Scientist: The target is an arthropod palmitoyl-protein hydrolase: MAPGSNNVVIDAKDGNHTATIIFLHGLGDTGHGWAETFAAIKPSYCKLICPTAPAQPVTLNAGMIMPSWFDLMTLTHNGPEDAEGIAKASQSIIKIIEEEMSKHNIPAERILLGGFSQGGALSLHTGLRYSKPLAGILAFSCWLPLHKDYPDAFVQGNKEVPVLQCHGEADPLVPKMWGNMTADILKGFLKTFEFKVYRGMGHSSCNEELRDAAAFISKSLPPL

The starting binder is a nanobody: EVQLVESGGGLVQAGGSLRLSCAASGFTGRILSAYWYRQAPGKEREWVAAILGEDVTLYADSVKGRFTISRDNSKNTVYLQMNSLKPEDTAVYYCNVDYLGRDGLRRNYWGQGTQVTVSS

Predicted starting complex, target first:
């Protein structure tokens, strides 16, 4: 099991497993943080995997040890990024993707990767660089890590991948400007891309966002 | 029905302390995260502090080291301990809480605000 303990897996109904959703939590959370939310909106034939990040010291929080996909140094747009940590975390998510393919016979085209905040950033990083076509990427309240590597880093496998990027207009932690900048970069090379902004939403979620996510999942992972 | 009520505001001299509380009632789910914002007269509302998940605390630069956000899940209450207060801290303080309902949906609530006045 590549991620830390406390991973949440919610099986497809009645063993009818034809697709998998992987959803990555934000800083200091666990796989439990989003599991009930996505269980409520996923199609019955989708297995849901909410992995938990390993506990590690986080610079932004004075070195406190907590679940984190990679280190965060600042809340600033041009602050340093933990490139090695991002790459290591991405490899662990790829292992989960490849286990679904090898052990459960779910092709990459039936695997949707998403996340919130730090987990959304990791989902973009991993999904845009993955060598096989994923069903889609769902990016909540996040940024594109190592953004100067694009478009060159997007040269692998997922040319047609649909992406839904969602962001709160009032987000005080990941300002909407970061979401705007991410969307501007992604528009430059993605064929199927939508950026939605939710008025009055902070670093959070809302019912409208979840309805949009449910529609995106259903379109990207139709029943077989 | 969910309600958030802030308390603990008031008038205090510069250098003093106040503790704000944000008590939630009517909740059958769980608190995911909580925030404190403030708004001074004639200014935009600004973020002050956040507690994400169980123990991730974040602060605006203007209050870091002086303010502490915390939560007590047994009382469904979020706190803001405000030390070394300055006249610039004068504002209406609002709590904002994200909750996960038993239906799996996330909902966000604002309190009505509590006035903090710091005299010089």
């Amino acid at each position: 099991m590549a991620p830390g303990s406390n991973n949440v897996v919610i099986d497809a109904k009645d063993g009818n497993h034809t697709a998998t959703i992987i959803f990555l939590h934000g800083l200091g959370d666990t796989g439990h943080g989003w599991a009930e939310t996505f269980a409520a909106i996923k199609p019955s034939y989708c297995k849901l995997i909410c992995p938990t990040a390993p506990a590690q010291p986080v610079t932004l929080n004075a070195g406190m040890i907590m679940p984190s996909w990679f280190d965060l140094m600042t809340l600033t747009h041009n602050g340093p990024e933990d490139a090695e940590g991002i790459a290591k975390a991405s490899q662990s998510i790829i292992k989960i993707i490849e286990e679904e393919m090898s052990k459960h016979n779910i092709p990459a085209e039936r695997i949707l990767l998403g996340g919130f905040s730090q987990g959304g950033a990791l989902s973009l990083h991993t999904g845009l660089r993955y060598s096989k076509p994923l069903a889609g990427i769902l990016a909540f309240s996040c940024w594109l890590p190592l953004h100067k590597d694009y478009p060159d880093a997007f040269v692998q496998g997922n040319k047609e991948v649909p992406v839904l990027q969602c962001h709160g207009e009032a987000d005080p932690l990941v300002p909407k400007m970061w979401g705007n900048m991410t969307a501007d970069i992604l528009k430059g090379f993605l064929k199927t891309f939508e950026f939605k902004v939710y008025r009055g939403m902070g670093h959070s979620s809302c019912n409208e966002e979840l309805r949009d996510a449910a529609a995106f999942i259903s379109k990207s992972l139709p029943p077989l | 029905e969910v309600q958030l009520v802030e308390s603990g505001g008031g008038l205090v001299q510069a250098g003093g302390s106040l503790r704000l509380s944000c008590a939630a009632s009517g909740f059958t789910g769980r608190i995911l995260s909580a925030y404190w914002y403030r708004q001074a007269p004639g200014k935009e509302r600004e973020w002050v502090a956040a507690i994400l998940g169980e123990d991730v605390t974040l602060y605006a630069d203007s209050v870091k080291g002086r303010f502490t956000i915390s939560r007590d899940n047994s009382k469904n209450t979020v706190y803001l301990q405000m030390n070394s207060l300055k006249p610039e801290d004068t504002a209406v303080y609002y709590c904002n809480v994200d909750y996960l309902g038993r239906d799996g949906l996330r909902r966000n609530y604002w309190g009505q605000g509590t006035q903090v006045t710091v005299s010089s």

Where do they meet?

Colleague: The nanobody's Y35, W47, A50, L52 and L58 gather around target L173, with Y37 against neighbouring target P172. CDR2 also reaches target L27, G28, N61 and M66, while CDR3 meets target S204, S205 and the helix carrying G33 and T37. Numbering is sequential along each chain, not an antibody scheme. All structures and binding outcomes here are computational predictions, and none has been measured.

Scientist: Call the best design so far the reference. What does L52K+T57D in CDR2 do?

Colleague: Predicted affinity falls sharply. In the reference, L52 rests on target L173 and the backbone of T57 hydrogen-bonds to target N61. The mutant cannot be placed reliably. A charge beside hydrophobic L173 is a plausible cost, but the two mutations are not separated.

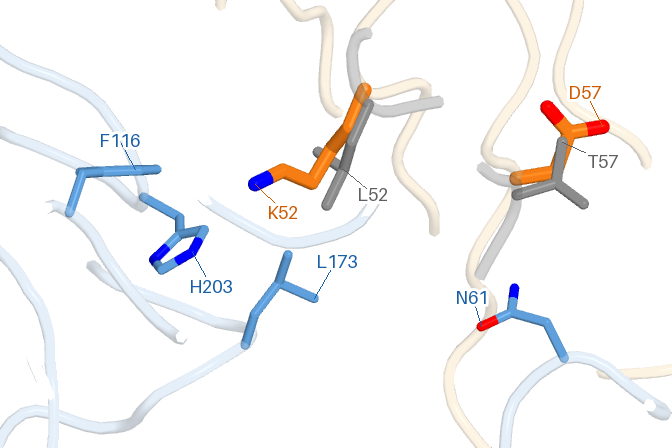
L52K+T57D, with old side chains gray, new ones orange, and target N61, F116, L173 and H203 blue. Throughout, dashed lines are the polar contacts of just the one model drawn; the text goes by what most predictions agree on, which may be fewer bonds.

Scientist: What about L58N+L105P, in CDR2 and CDR3?

Colleague: It is predicted to be very damaging. L58 lies against target L60 and L173, whereas L105 only grazes target N207 and L210. No dependable binding mode emerges for the mutant. Asparagine may give up hydrophobic packing, proline may distort CDR3, or both.

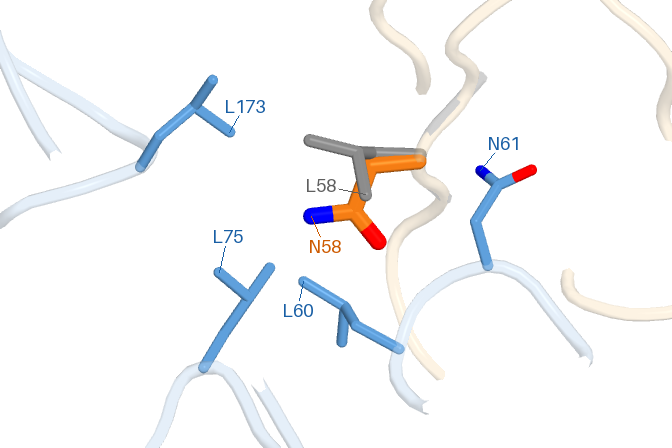
L58N laid onto the reference pose, with target L60, N61, L75 and L173.

Scientist: And R107G in CDR3?

Colleague: That is expected to hurt badly. R107 has no consistent partner on the target, and the mutant's placement is uncertain, so contacts don't explain it.

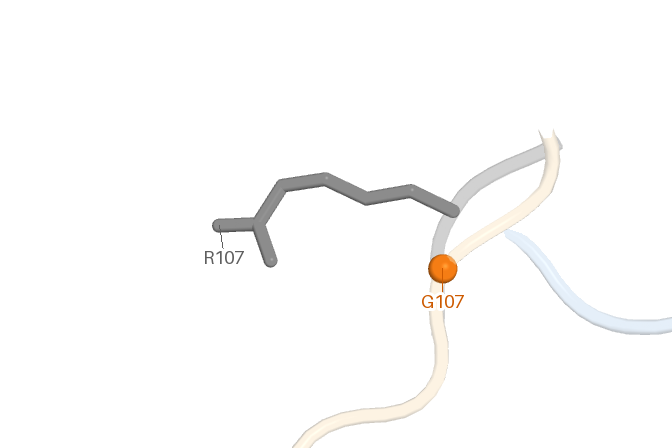
R107G, with no target residue near enough to draw.

Scientist: How does Y35H+G104R fare?

Colleague: Predicted affinity falls steeply. Y35, in CDR1, touches target L173 and hydrogen-bonds to the backbone of target H203, while the G104 backbone in CDR3 bonds to target T37. The mutant has no trustworthy pose. Histidine may be too short or arginine too bulky, but neither is isolated.

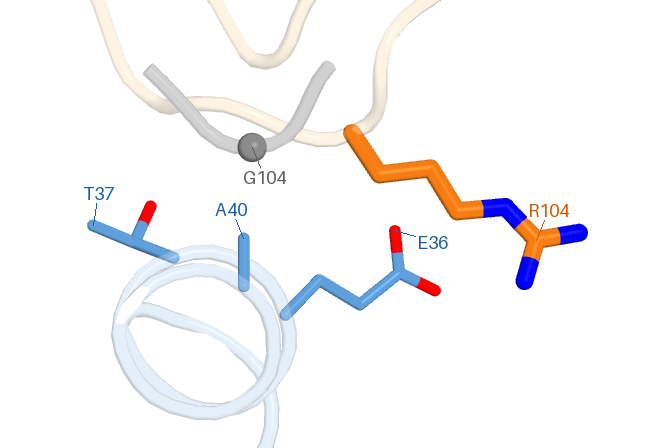
G104R near target E36, T37 and A40.

Scientist: What happens with Y35Q+L100H?

Colleague: The pair is predicted to be harmful. Q35 keeps the bond to target H203 but loses the packing on L173. In CDR3, L100 only brushes target E36 and T37, whereas H100 settles against E36. Binder L105 gains target A40, and R106 trades target S205 for T37. Those gains may not repay the lost aromatic ring, though the histidine could also be a cost.

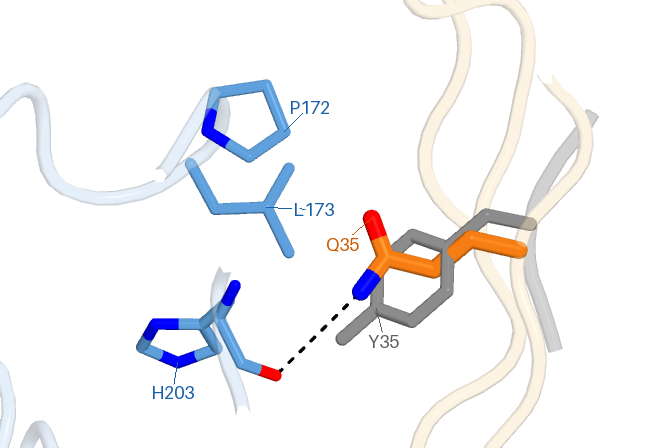
Y35Q beside target P172, L173 and H203.

Scientist: And L100K by itself?

Colleague: It is predicted to be severely damaging. The mutant has no convincing placement, and leucine's light touch on target E36 and T37 hardly explains so large a loss. A nearby acid is evidently no guarantee that lysine will suit.

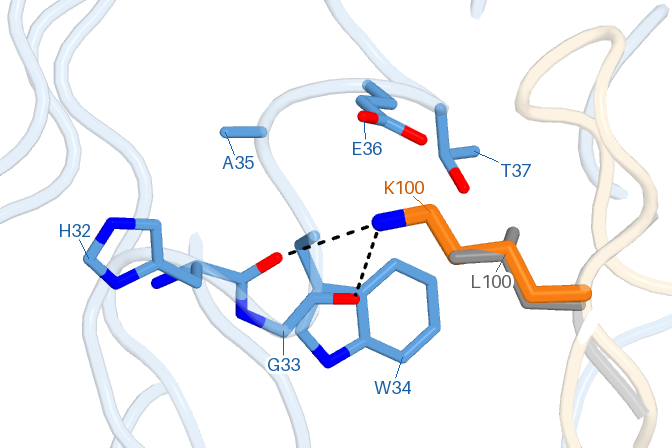
L100K alongside the target stretch from H32 to T37.

Scientist: What does G53P do in CDR2?

Colleague: Predicted affinity falls. Glycine has no lasting contact, whereas proline leans on target D29, and binder E54 gains target G28. Across the interface, however, binder D98 loses its hydrogen bond to target S204. Perhaps the stiffer loop shifts how the whole nanobody sits.

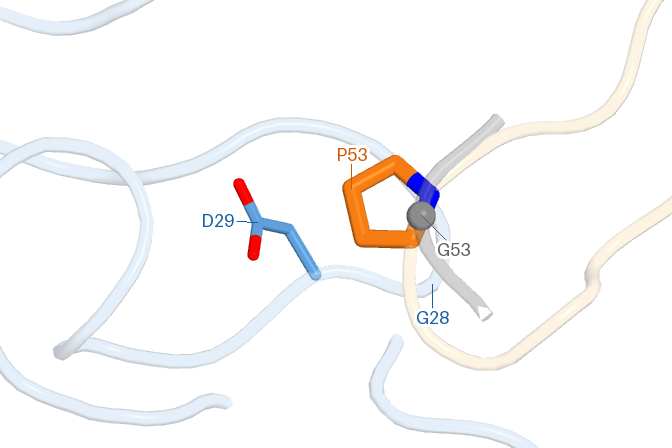
G53P next to target G28 and D29.

Scientist: How about V56I in the same loop?

Colleague: It is expected to hurt a great deal. V56 fits against target L27, G28 and M66, and with isoleucine no reliable complex appears. That spot may lack room for a longer side chain.

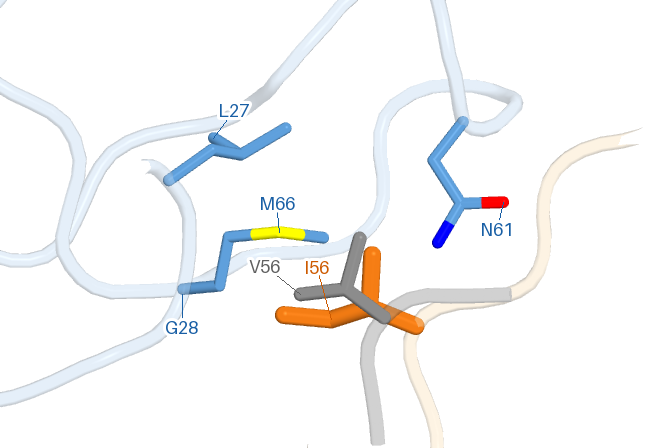
V56I among target L27, G28, N61 and M66.

Scientist: What about L32R in CDR1?

Colleague: Predicted affinity rises, and this mutant becomes the reference. Leucine has no regular target partner, but arginine forms a salt bridge with target D29, and binder R30 gains another with target E36. Pairing those acids seems to outweigh some lost packing at binder L52, V56 and L58, and the approach of binder E54 to the similarly negative D29.

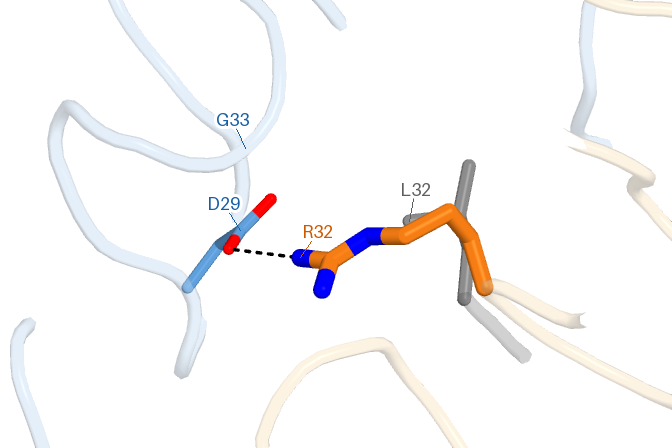
L32R with target D29 and G33.

Scientist: On that reference, what does G53P+R107G do?

Colleague: The combination is predicted to be advantageous, and both mutations are carried forward. P53 adds contact with target D29, and binder E54 no longer crowds that acid. R107, which in the L32R design hydrogen-bonds to target N207, gives way to a glycine that skims target S204 to C206, while binder R106 gains target L210. Each mutation alone lowers the starting design's predicted affinity, so their value apparently depends on R32, on each other, or both.

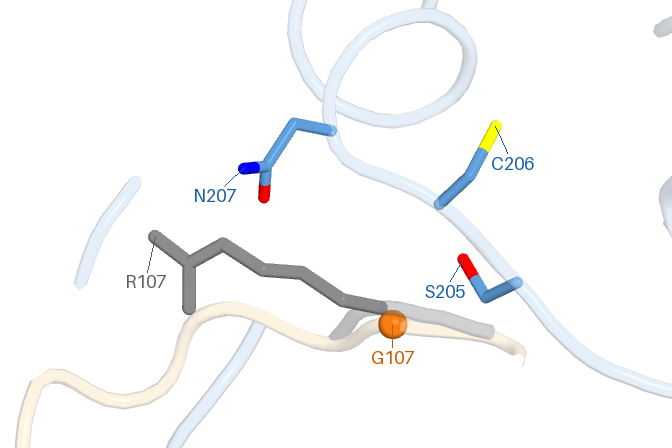
R107G near target S205, C206 and N207.

Scientist: And V56P?

Colleague: It is predicted to be tolerated, with no real gain, so the reference keeps valine. Both residues contact target M66, consistent with a compact side chain sufficing. Binder E54 gains packing and a backbone hydrogen bond with target G28 but again nears D29, and those effects may cancel.

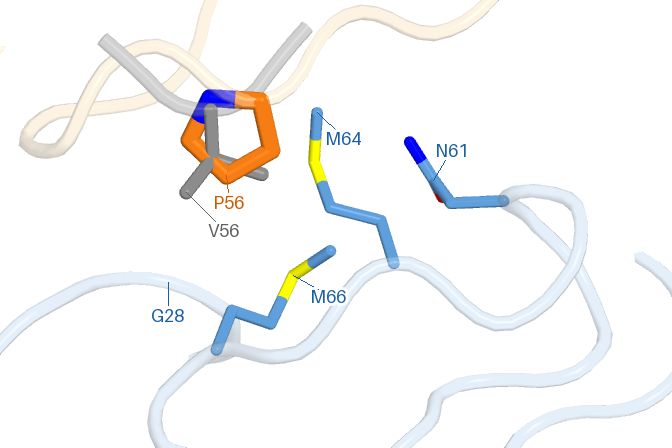
V56P with target G28, N61, M64 and M66.

Scientist: What comes of G107S?

Colleague: Predicted affinity is essentially unchanged, and glycine stays. Serine likewise only skims target S204 to C206, plus N207, while binder R106 loses target L210. Glycine's special flexibility therefore seems unnecessary here.

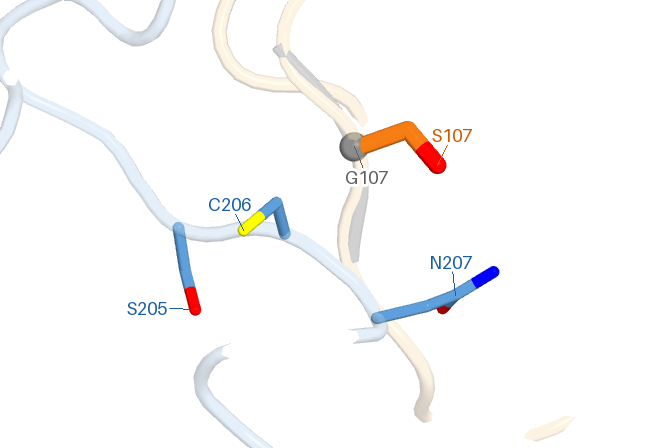
G107S beside target S205, C206 and N207.

Scientist: How does E54N in CDR2 fare?

Colleague: It is expected to help, and it joins the reference. Glutamate scarcely reaches target G28, whereas asparagine hydrogen-bonds to its backbone. A neutral amide can donate a hydrogen bond that a carboxylate cannot, and it probably sits more comfortably near target D29.

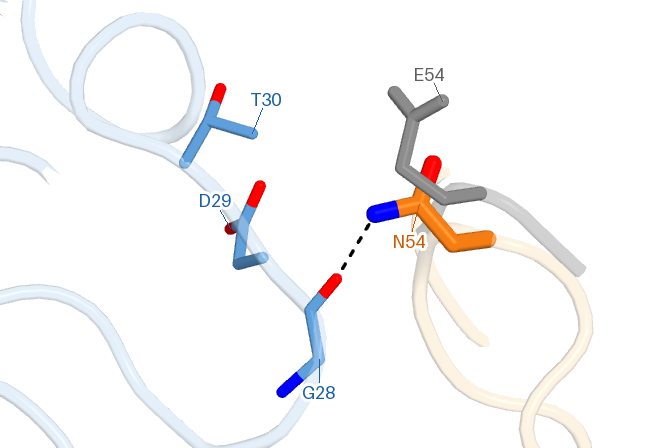
E54N with target G28, D29 and T30.

Scientist: What about P53N+V56N?

Colleague: Predicted affinity falls, so the reference stands. N53 retains only a trace of proline's contact with target D29. N56 exchanges packing on target M66 for a hydrogen bond to N61, while binder T57 loses its own bond to N61 and A50 loses target L173. New contacts from binder R32 and N54 apparently fail to compensate. Either mutation could be responsible.

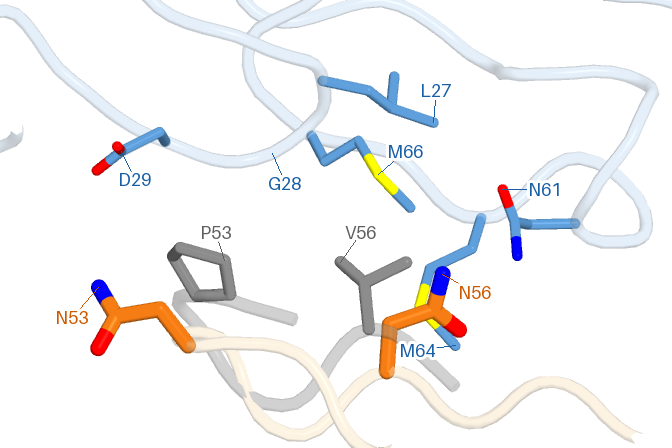
P53N+V56N among target L27, G28, D29, N61, M64 and M66.

Scientist: And L100H alone?

Colleague: That is predicted to be harmful, and leucine stays. Both side chains merely brush target G33, E36 and T37, and binder G104 even gains a backbone-to-backbone bond with T37. The contacts leave this loss unexplained.

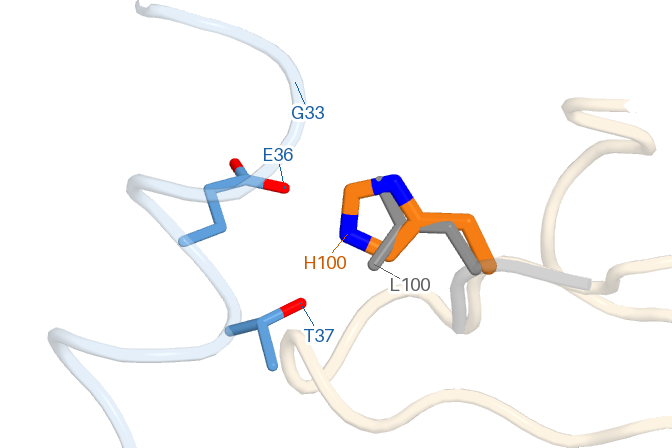
L100H near target G33, E36 and T37.

Scientist: Which design is best overall?

Colleague: The one carrying L32R+G53P+E54N+R107G, with a confidently modelled interface and predicted affinity far above the start: EVQLVESGGGLVQAGGSLRLSCAASGFTGRIRSAYWYRQAPGKEREWVAAILPNDVTLYADSVKGRFTISRDNSKNTVYLQMNSLKPEDTAVYYCNVDYLGRDGLRGNYWGQGTQVTVSS

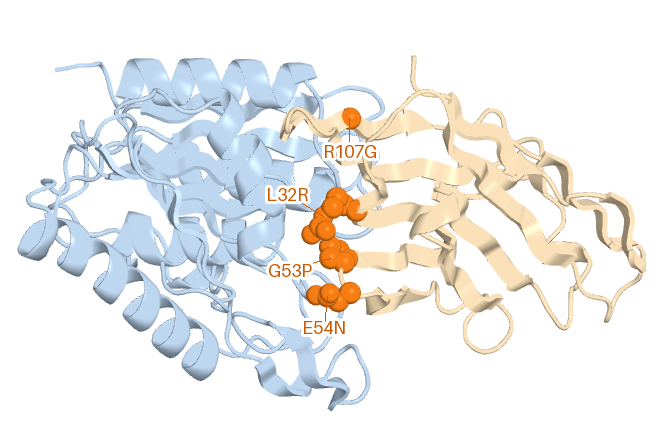
The final complex, with the target pale blue, the binder pale orange and side chains that differ from the start as orange spheres.

Scientist: So what does this target want from a binder?

Colleague: The predictions favor aromatic and hydrophobic side chains around target P172 and L173, supplied by binder Y35, Y37, W47, A50, L52 and L58. They favor arginines at binder positions 30 and 32, facing target E36 and D29. In CDR2, they favor proline at 53 against D29, a neutral hydrogen-bond donor at 54 for target G28, and compact valine or proline at 56 against target M66, with the T57 backbone bonding to target N61.

In CDR3, polar D98 and N108 hydrogen-bond to target S204, while G104 and R106 hold the helix at target T37 and G33. Glycine or serine suits binder position 107 once R32 and P53 are present.

The predictions disfavor isoleucine at binder position 56, lysine or histidine at 100, and either G53P or R107G alone in the starting design. Polar replacements at 35, 52 and 58 also look risky, although that evidence comes only from double mutants.